How can a small protein grip a site where exposed backbone needs hydrogen-bond partners, oily side chains need cover, and charged groups are already well served by water? That is the problem posed by our target, a leucine-rich repeat protein from Bacteroidota.

Target sequence: MNYDKKTCTSIFKAQQLEYLFIDNYVGKSSEDFVVFSKLKRLGLMKFKLSEFNAIENMCNIEHLGMGYNSKMTDISWIKKAPTLKSVAISNCSKITNWEMLGNLSNLETIIIEKAGEISSIDFLSNLPNLKEVRFIGKTYVKDNRIKHLLNNNNLQRFFIPIRNSYDITINDLF

Starting minibinder: MKELKISDKVKIYYWIDEDGKVNYAVVQIDDDDGEIFLTVEKKSPDNIVEYYDLKTGKIKEVKLN

Computed backbone of the complex, before any changes:
């Protein structure tokens, strides 16, 4: 369906694309994406890649959306895209090293949906431009430390499910 | 600090800081499993509370007077 619009575009114009969204990507290597070097926004849904090293070639990338990947455990490749301002990751519950997002000093927005247990979100305190965090659906912090979100002077807003075990009380809001 | 009860499942806490900016927290309870969700907004530029409404899946706005 999304490919129907891209199929109507000449192959010459594919290299000039600034926005790409792919649903049901069946390829087995991120190398298929190296031609899209001018992307500013990339969305991938329902894909089976375990890596996305091709992002290194996307020197202008600002927004990355990924969803429905049950194979990717390691997102270390994401630090190769320091230009990212926004990352949205949904239904990628096998990722184990979310702290790699802490390498992206230009990040302003992080949205994580249905990730299950995230070991720690302490890395959010190191992001100098972070303005918004949203944990949607069943997305939880295993070490129970979220109070620093309130004390982060750059962070304007956040949305998060709350557990009784977390280190926050109503009094902390005021 | 002021409280505004929207429903049995949604309550808004808000206050105006020394800069005249609205700050708020929205506490929501999910109908399905009783899970609690917190929205926090600091130094909002207007008198509108925005939150992701669990029931509808959409952004809901409440105007503060």
């Amino acid at each position: 369906m999304n490919y129907d619009k891209k199929t109507c575009t000449s192959i010459f114009k594919a290299q000039q694309l600034e926005y790409l969204f792919i649903d049901n990507y069946v390829g087995k290597s991120s190398e298929d994406f190296v031609v899209f070097s001018k992307l500013k926004r990339l969305g991938l849904m329902k894909f089976k890649l375990s890596e996305f090293n091709a992002i290194e070639n996307m020197c202008n990338i600002e927004h990355l959306g990924m969803g429905y990947n049950s194979k990717m455990t390691d997102i270390s490749w994401i630090k190769k895209a320091p230009t990212l301002k926004s990352v949205a990751i949904s239904n990628c519950s096998k990722i184990t090293n979310w702290e790699m997002l802490g390498n992206l000093s230009n990040l302003e927005t992080i949205i994580i949906e249905k990730a299950g247990e995230i070991s720690s979100i302490d890395f959010l305190s190191n992001l100098p431009n972070l303005k918004e965090v949203r944990f949607i659906g069943k997305t939880y912090v295993k070490d129970n430390r979220i109070k620093h979100l309130l004390n982060n002077n750059n962070l304007q807003r956040f949305f998060i499910p709350i557990r009784n075990s977390y280190d926050i009380t109503i009094n902390d809001l005021f | 600090m002021k409280e505004l009860k929207i429903s049995d499942k949604v309550k808004i806490y808000y206050w105006i800081d020394e800069d005249g900016k609205v700050n708020y927290a929205v506490v929501q309870i999910d109908d399905d499993d009783g899970e609690i969700f917190l929205t926090v907004e600091k130094k909002s530029p207007d008198n509108i509370v925005e939150y992701y409404d669990l029931k509808t899946g959409k952004i809901k706005e409440v105007k503060l007077n």

All structures and effects on binding described here come from computer prediction, not from laboratory measurement. Mutations are always in the 65-residue binder, and residues numbered above 65 belong to the target. Each design is compared with its parent, the best design so far.

Problem: What happens when binder strand 4 takes on the large aromatics p.Glu35Trp, p.Ile36Tyr, p.Leu38Trp and p.Glu41Trp?

Solution: Predicted affinity falls sharply, and no reliable complex emerges. In the parent, this strand pairs with the target backbone, Ile36 and Leu38 cover Ile162, Glu35 hydrogen-bonds to Tyr140, and Glu41 forms a salt bridge with Arg157. The rings probably crowd the seam while removing polar partners.

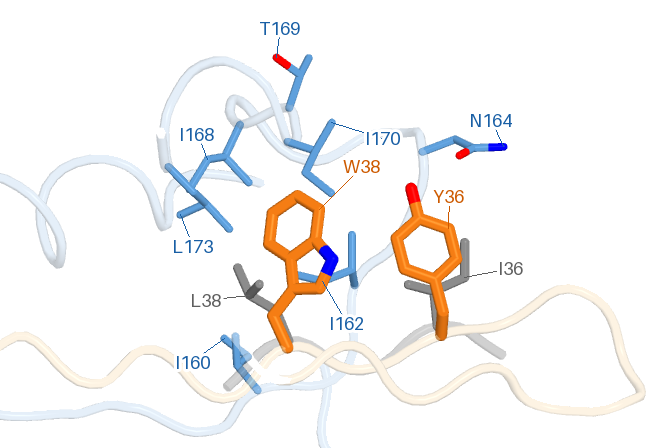
Mutations p.Leu38Trp and p.Ile36Tyr, with old side chains gray, new ones orange, and target residues including Ile160, Ile162 and Leu173 blue. Dashes in these pictures mark polar contacts in a single prediction; some don't hold up in repeat predictions, and the text doesn't count them.

Problem: How does the binder respond to p.Lys21Phe in strand 3 and p.Lys42Arg in a loop?

Solution: Predicted binding is greatly reduced. Lys21 has no lasting target contact, while Lys42 hydrogen-bonds to the backbone of Leu150 and Asn152. The variant's placement is uncertain, so contacts cannot explain the loss.

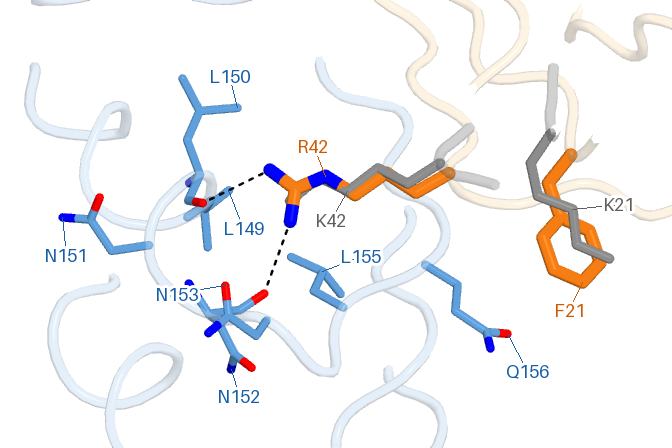
Mutations p.Lys42Arg and p.Lys21Phe, with target Leu150, Asn152 and Gln156.

Problem: What follows from p.Glu35Asp, p.Phe37Pro, p.Val40Phe and p.Lys42Arg?

Solution: The set is expected to reduce affinity severely, leaving no dependable binding geometry. The parent's Phe37 rests on Phe159 and Pro161, and Val40 on Phe158. Proline may distort the strand, and a ring at 40 may fit poorly, but neither is tested alone.

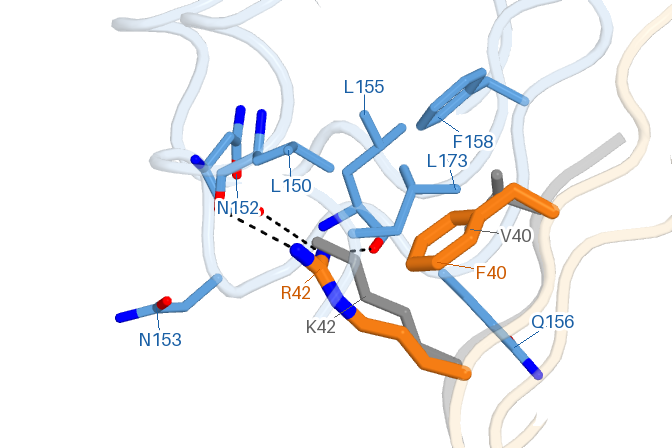
Mutations p.Lys42Arg and p.Val40Phe, with target Leu150, Phe158 and Leu173.

Problem: What about the loop mutations p.Lys9Asn and p.Lys42Arg?

Solution: Predicted affinity falls. Position 9 stays unengaged. Arg42 bonds to the backbone of Leu149, Leu150 and Leu155, giving up Asn152. Binder Glu50 gains a salt bridge to Arg157 as Glu41 stops packing there. These exchanges reveal no clear cause.

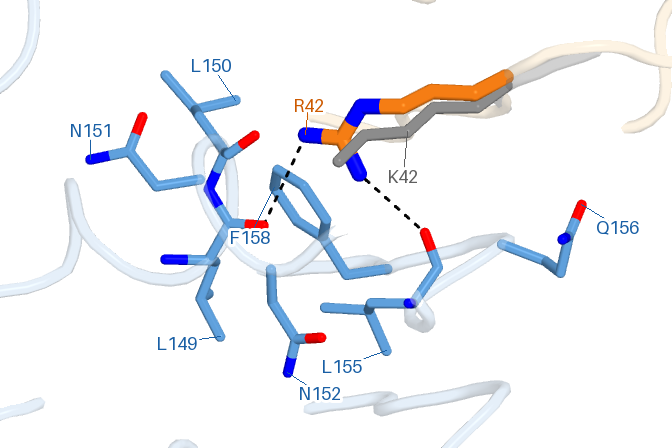
Mutation p.Lys42Arg, with target Leu149, Leu150 and Leu155.

Problem: Where do p.Val40Ile, p.Glu41Asp, p.Lys42Leu and p.Ile59Phe lead?

Solution: Predicted binding is reduced. Ile40 still meets Phe158, Asp41 keeps the salt bridge, and Phe59 in strand 6 now lies against Arg134, Ile136 and Phe159. However, Leu42 trades side-chain hydrogen bonds for nonpolar contact, and binder Ile36 and Leu38 lose some packing, which may outweigh the gains.

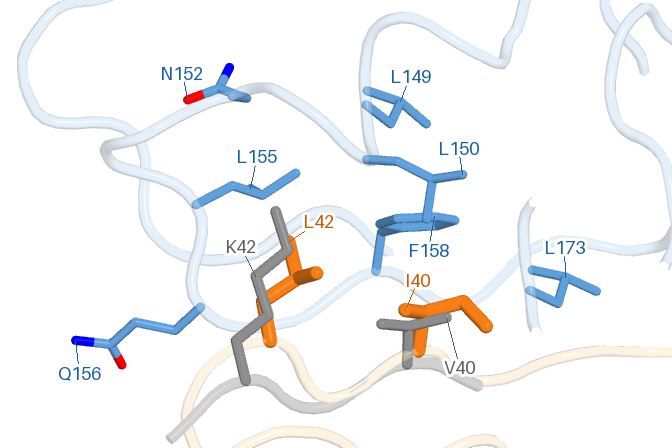
Mutations p.Lys42Leu and p.Val40Ile, with target Leu155, Gln156 and Phe158.

Problem: What is the effect of the charges added by p.Tyr13Arg and p.Leu38Asp?

Solution: Predicted affinity falls steeply, with no trustworthy docking. In the parent, Tyr13 of strand 2 touches Phe174, and Leu38 covers Ile162 and Leu173. Burying charges against such oily surfaces would probably cost them their water without compensation.

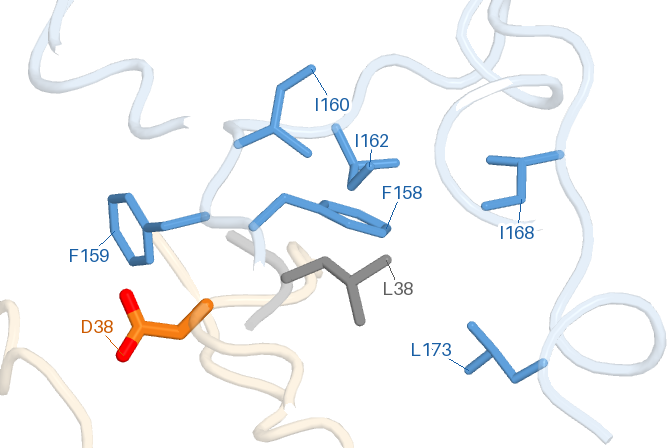
Mutation p.Leu38Asp laid onto the parent's pose, with target Ile160, Ile162 and Leu173.

Problem: How do the loop mutations p.Lys42Arg and p.Leu54Phe fare together?

Solution: Predicted binding is improved, and this design becomes the parent. Arg42 keeps lysine's bonds to the backbone of Leu150 and Asn152 and adds Leu155, plausibly because its broad guanidinium group can serve several carbonyls. Leu54 only grazes Phe159, and Phe54 finds no stable partner, but binder Tyr13 now meets Leu173 and Leu38 meets Phe158. Since Arg42 also appears in poorer designs, the credit belongs to the pair.

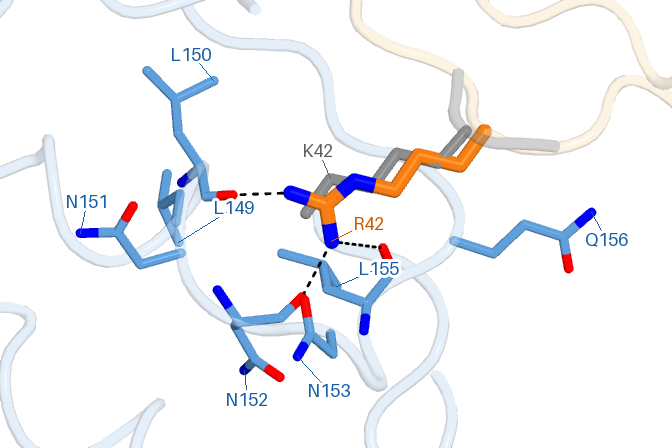
Mutation p.Lys42Arg, with target Leu150, Asn152 and Leu155.

Problem: What do p.Ile36Lys and p.Arg42Met do to this parent?

Solution: They are expected to reduce affinity greatly, and the binder cannot be placed with confidence. Lysine puts a charge where isoleucine covers Ile162, and methionine cannot donate arginine's side-chain hydrogen bonds. Either could contribute.

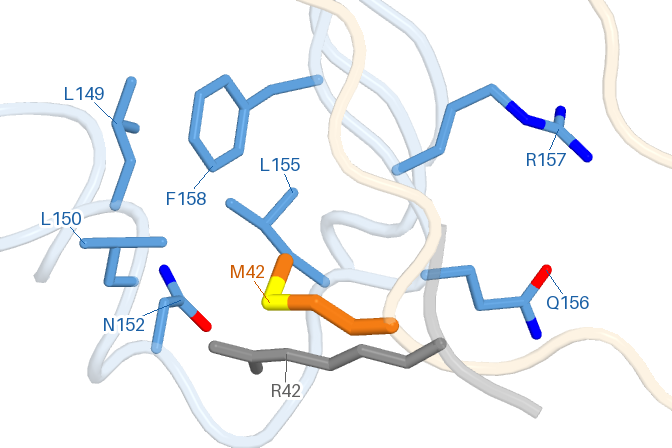
Mutation p.Arg42Met, with target Leu150, Asn152 and Leu155.

Problem: How do p.Tyr13Phe, p.Ala25Gly, p.Ile36Glu and p.Phe37Tyr affect the design?

Solution: Predicted affinity falls. Glu36 and Tyr37 preserve their predecessors' contacts. Phe13 keeps Ile170 but lets go of Leu173 and Phe174, and Gly25 loses alanine's contact with Leu173. Thinner cover over this hydrophobic patch is a plausible cause.

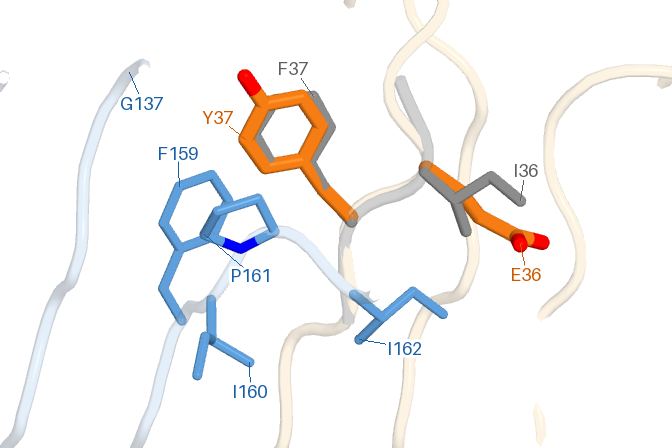
Mutations p.Phe37Tyr and p.Ile36Glu, with target Phe159, Pro161 and Ile162.

Problem: What comes of p.Ala25Ile, p.Ile36Met, p.Thr39Ala and p.Pro45Tyr?

Solution: Predicted binding is strongly reduced, with no credible arrangement of the complex. In the parent, Thr39 and Pro45 make little or no target contact, whereas Ala25 meets Leu173 and Ile36 meets Ile162. Reshaping those packed positions may spoil the fit, though the cause remains unresolved.

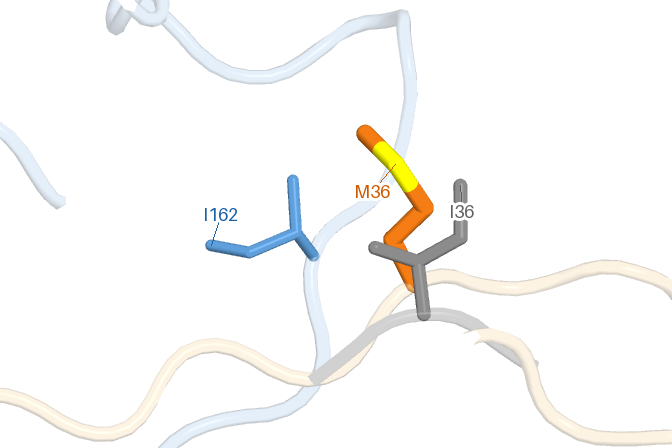
Mutation p.Ile36Met, with target Ile162.

Problem: What should we expect from p.Leu4Ile in strand 1 together with p.Phe37Tyr?

Solution: Predicted binding is essentially unchanged, so the parent stays. Neither residue at position 4 engages the target, and tyrosine sits on Phe159 and Pro161 as phenylalanine does. Binder Arg42 adds packing against Gln156 without evident benefit.

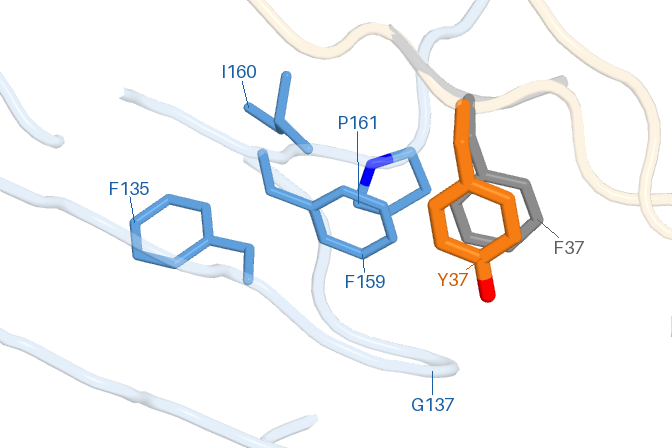
Mutation p.Phe37Tyr, with target Gly137, Phe159 and Pro161.

Problem: And what of p.Ile29Lys, p.Asp30Asn, p.Phe37Tyr and p.Val40His?

Solution: Predicted affinity rises sharply, and all these mutations pass into the new parent. Positions 29 and 30 in strand 3 remain unengaged. His40 keeps valine's contacts with Phe158, reaches Leu150 and Leu173, and hydrogen-bonds to the Leu173 backbone. Tyr37 adds packing on Ile160 and a bond to the Gly137 backbone, while binder Trp15 gains Leu173 and Phe54 gains Phe159. Histidine's blend of flat surface and polar nitrogen may suit this spot, although its contribution is not isolated.

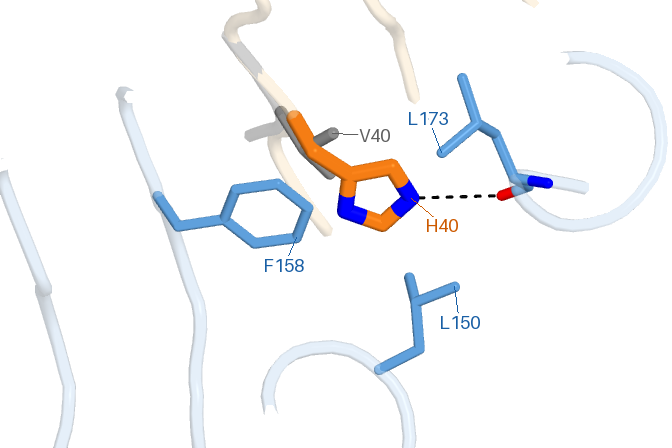
Mutation p.Val40His, with target Leu150, Phe158 and Leu173.

Problem: How does strand 4 respond to p.Ile36Met and p.Tyr37Val?

Solution: Predicted affinity falls a long way. Met36 retains Ile162, but Val37 holds only Phe159, losing Gly137, Ile160 and Pro161. Binder His40, Arg42 and Phe54 also shed contacts. Valine seems too short to span the surface beneath the ring.

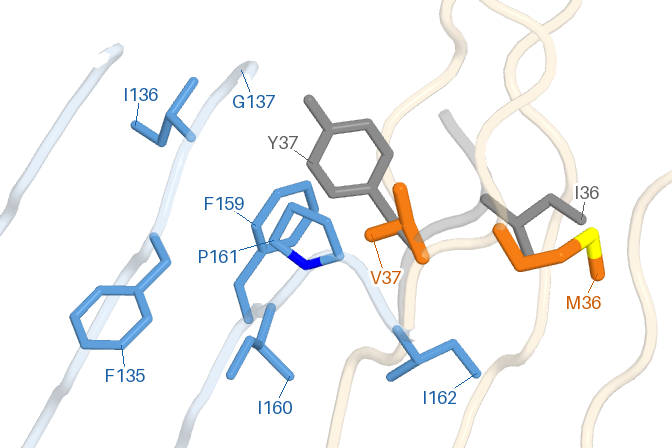
Mutations p.Tyr37Val and p.Ile36Met, with target Gly137, Phe159, Pro161 and Ile162.

Problem: What results from p.Tyr13Phe, p.Trp15Leu, p.Ile36Pro and p.Arg42Lys?

Solution: This combination is expected to reduce affinity substantially. Phe13 gains Phe174 and Pro36 still pairs with Ile162, but Leu15 loses Leu173, and Lys42 merely brushes the residues to which arginine bonds. The losses at 15 and 42 may matter most.

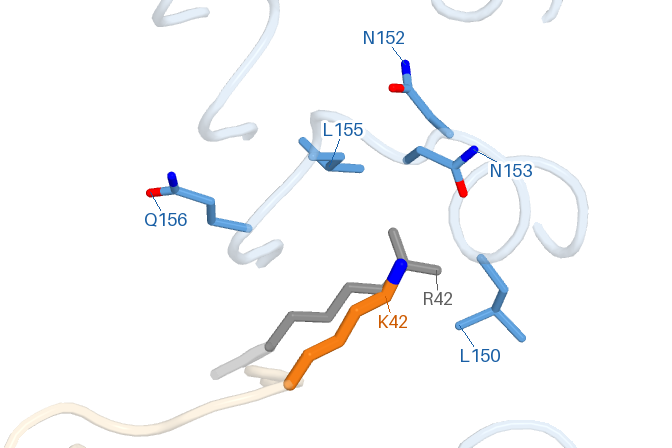
Mutation p.Arg42Lys, with target Leu150, Asn152, Leu155 and Gln156.

Problem: What if p.Trp15Phe accompanies the reversions p.His40Val, p.Arg42Lys and p.Phe54Leu?

Solution: Predicted binding is much reduced. Phe15 and Val40 both lose Leu173, and Leu54 scarcely reaches Phe159. Lys42 does hydrogen-bond to the target backbone here, so the lost hold around Leu173 is a likelier explanation.

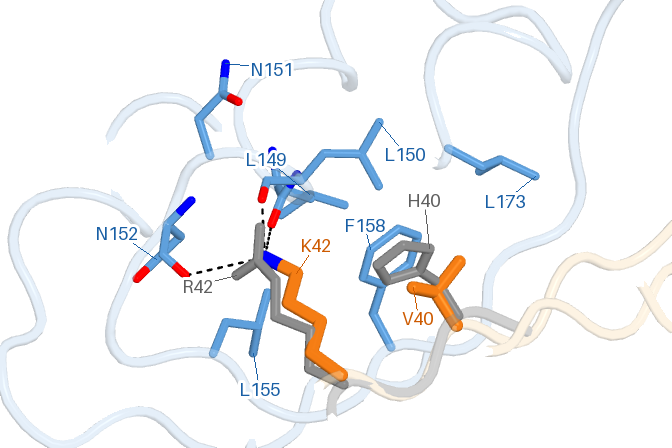
Mutations p.Arg42Lys and p.His40Val, with target Leu150, Phe158 and Leu173.

Problem: How do p.Trp15Tyr, p.Tyr37Leu, p.Leu38Val and p.Arg42Leu turn out?

Solution: Predicted affinity falls heavily, and the binder has no well-defined position. The leucines cannot make the side-chain hydrogen bonds of Tyr37 and Arg42, and smaller residues at 15 and 38 probably cover Leu173 less fully.

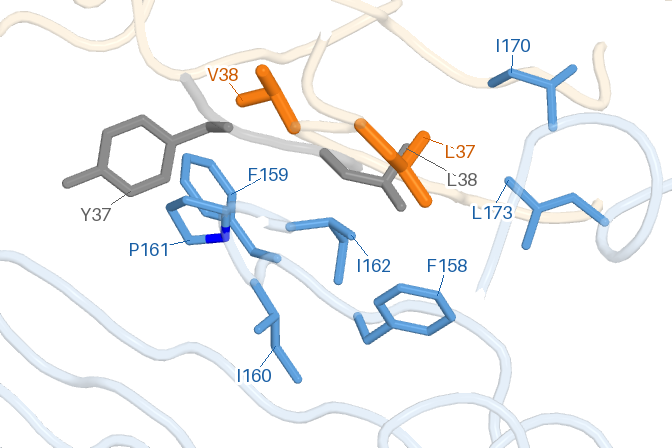
Mutations p.Leu38Val and p.Tyr37Leu, with target Phe159, Ile162 and Leu173.

Problem: What happens with p.Met1Leu, p.Trp15Gly, p.His40Ile and p.Arg42Ser?

Solution: Predicted binding is severely reduced. Leu1 keeps Phe174, but Gly15 gives up nearly all of tryptophan's packing. Ile40 and Ser42 preserve backbone pairing while losing their side-chain hydrogen bonds, which suggests that pairing alone is insufficient.

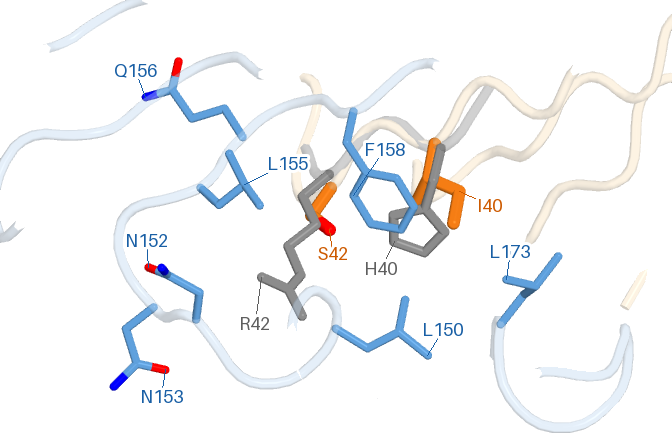
Mutations p.His40Ile and p.Arg42Ser, with target Gln156, Phe158 and Leu173.

The best design overall carries p.Ile29Lys, p.Asp30Asn, p.Phe37Tyr, p.Val40His, p.Lys42Arg and p.Leu54Phe. Together they are expected to enhance affinity greatly over the start, and the interface is predicted with confidence.

Its sequence: MKELKISDKVKIYYWIDEDGKVNYAVVQKNDDDGEIYLTHERKSPDNIVEYYDFKTGKIKEVKLN

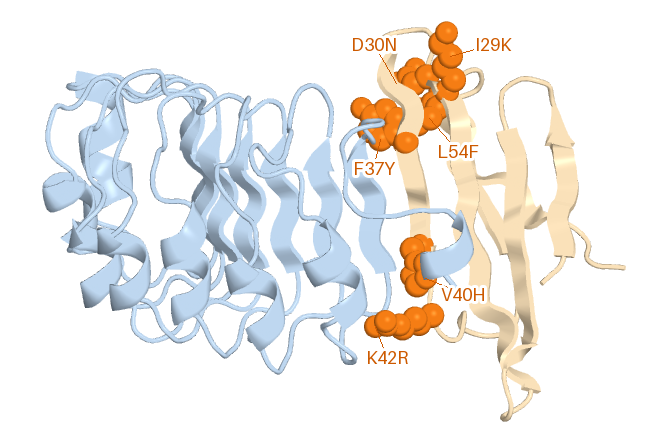
The whole final complex, with the target pale blue, the binder pale orange, and side chains that differ from the start as orange spheres.

So what does this target want? The predictions favor a strand whose positions 36, 38 and 40, followed by loop position 42, pair with the backbone of target Ile162, Ile160, Phe158 and Gln156. Along it they favor aliphatic side chains at 36 and 38, an aromatic ring at 37 over Phe159 and Pro161, and, in combination, histidine at 40 and arginine at 42, whose side chains reach further backbone groups. Glutamates at 35 and 41 supply partners for target Tyr140 and Arg157.

Beside the strand, the favored design covers target Ile170, Leu173 and Phe174 with binder Tyr13, Trp15 and Met1, and rests Phe54 on Phe159. The predictions disfavor designs that load the strand with bulky rings or proline, charge its oily contacts, shrink positions 15 or 37, or remove side-chain hydrogen bonding at 40 and 42. Because every design changes several residues, these preferences are inferences from combinations.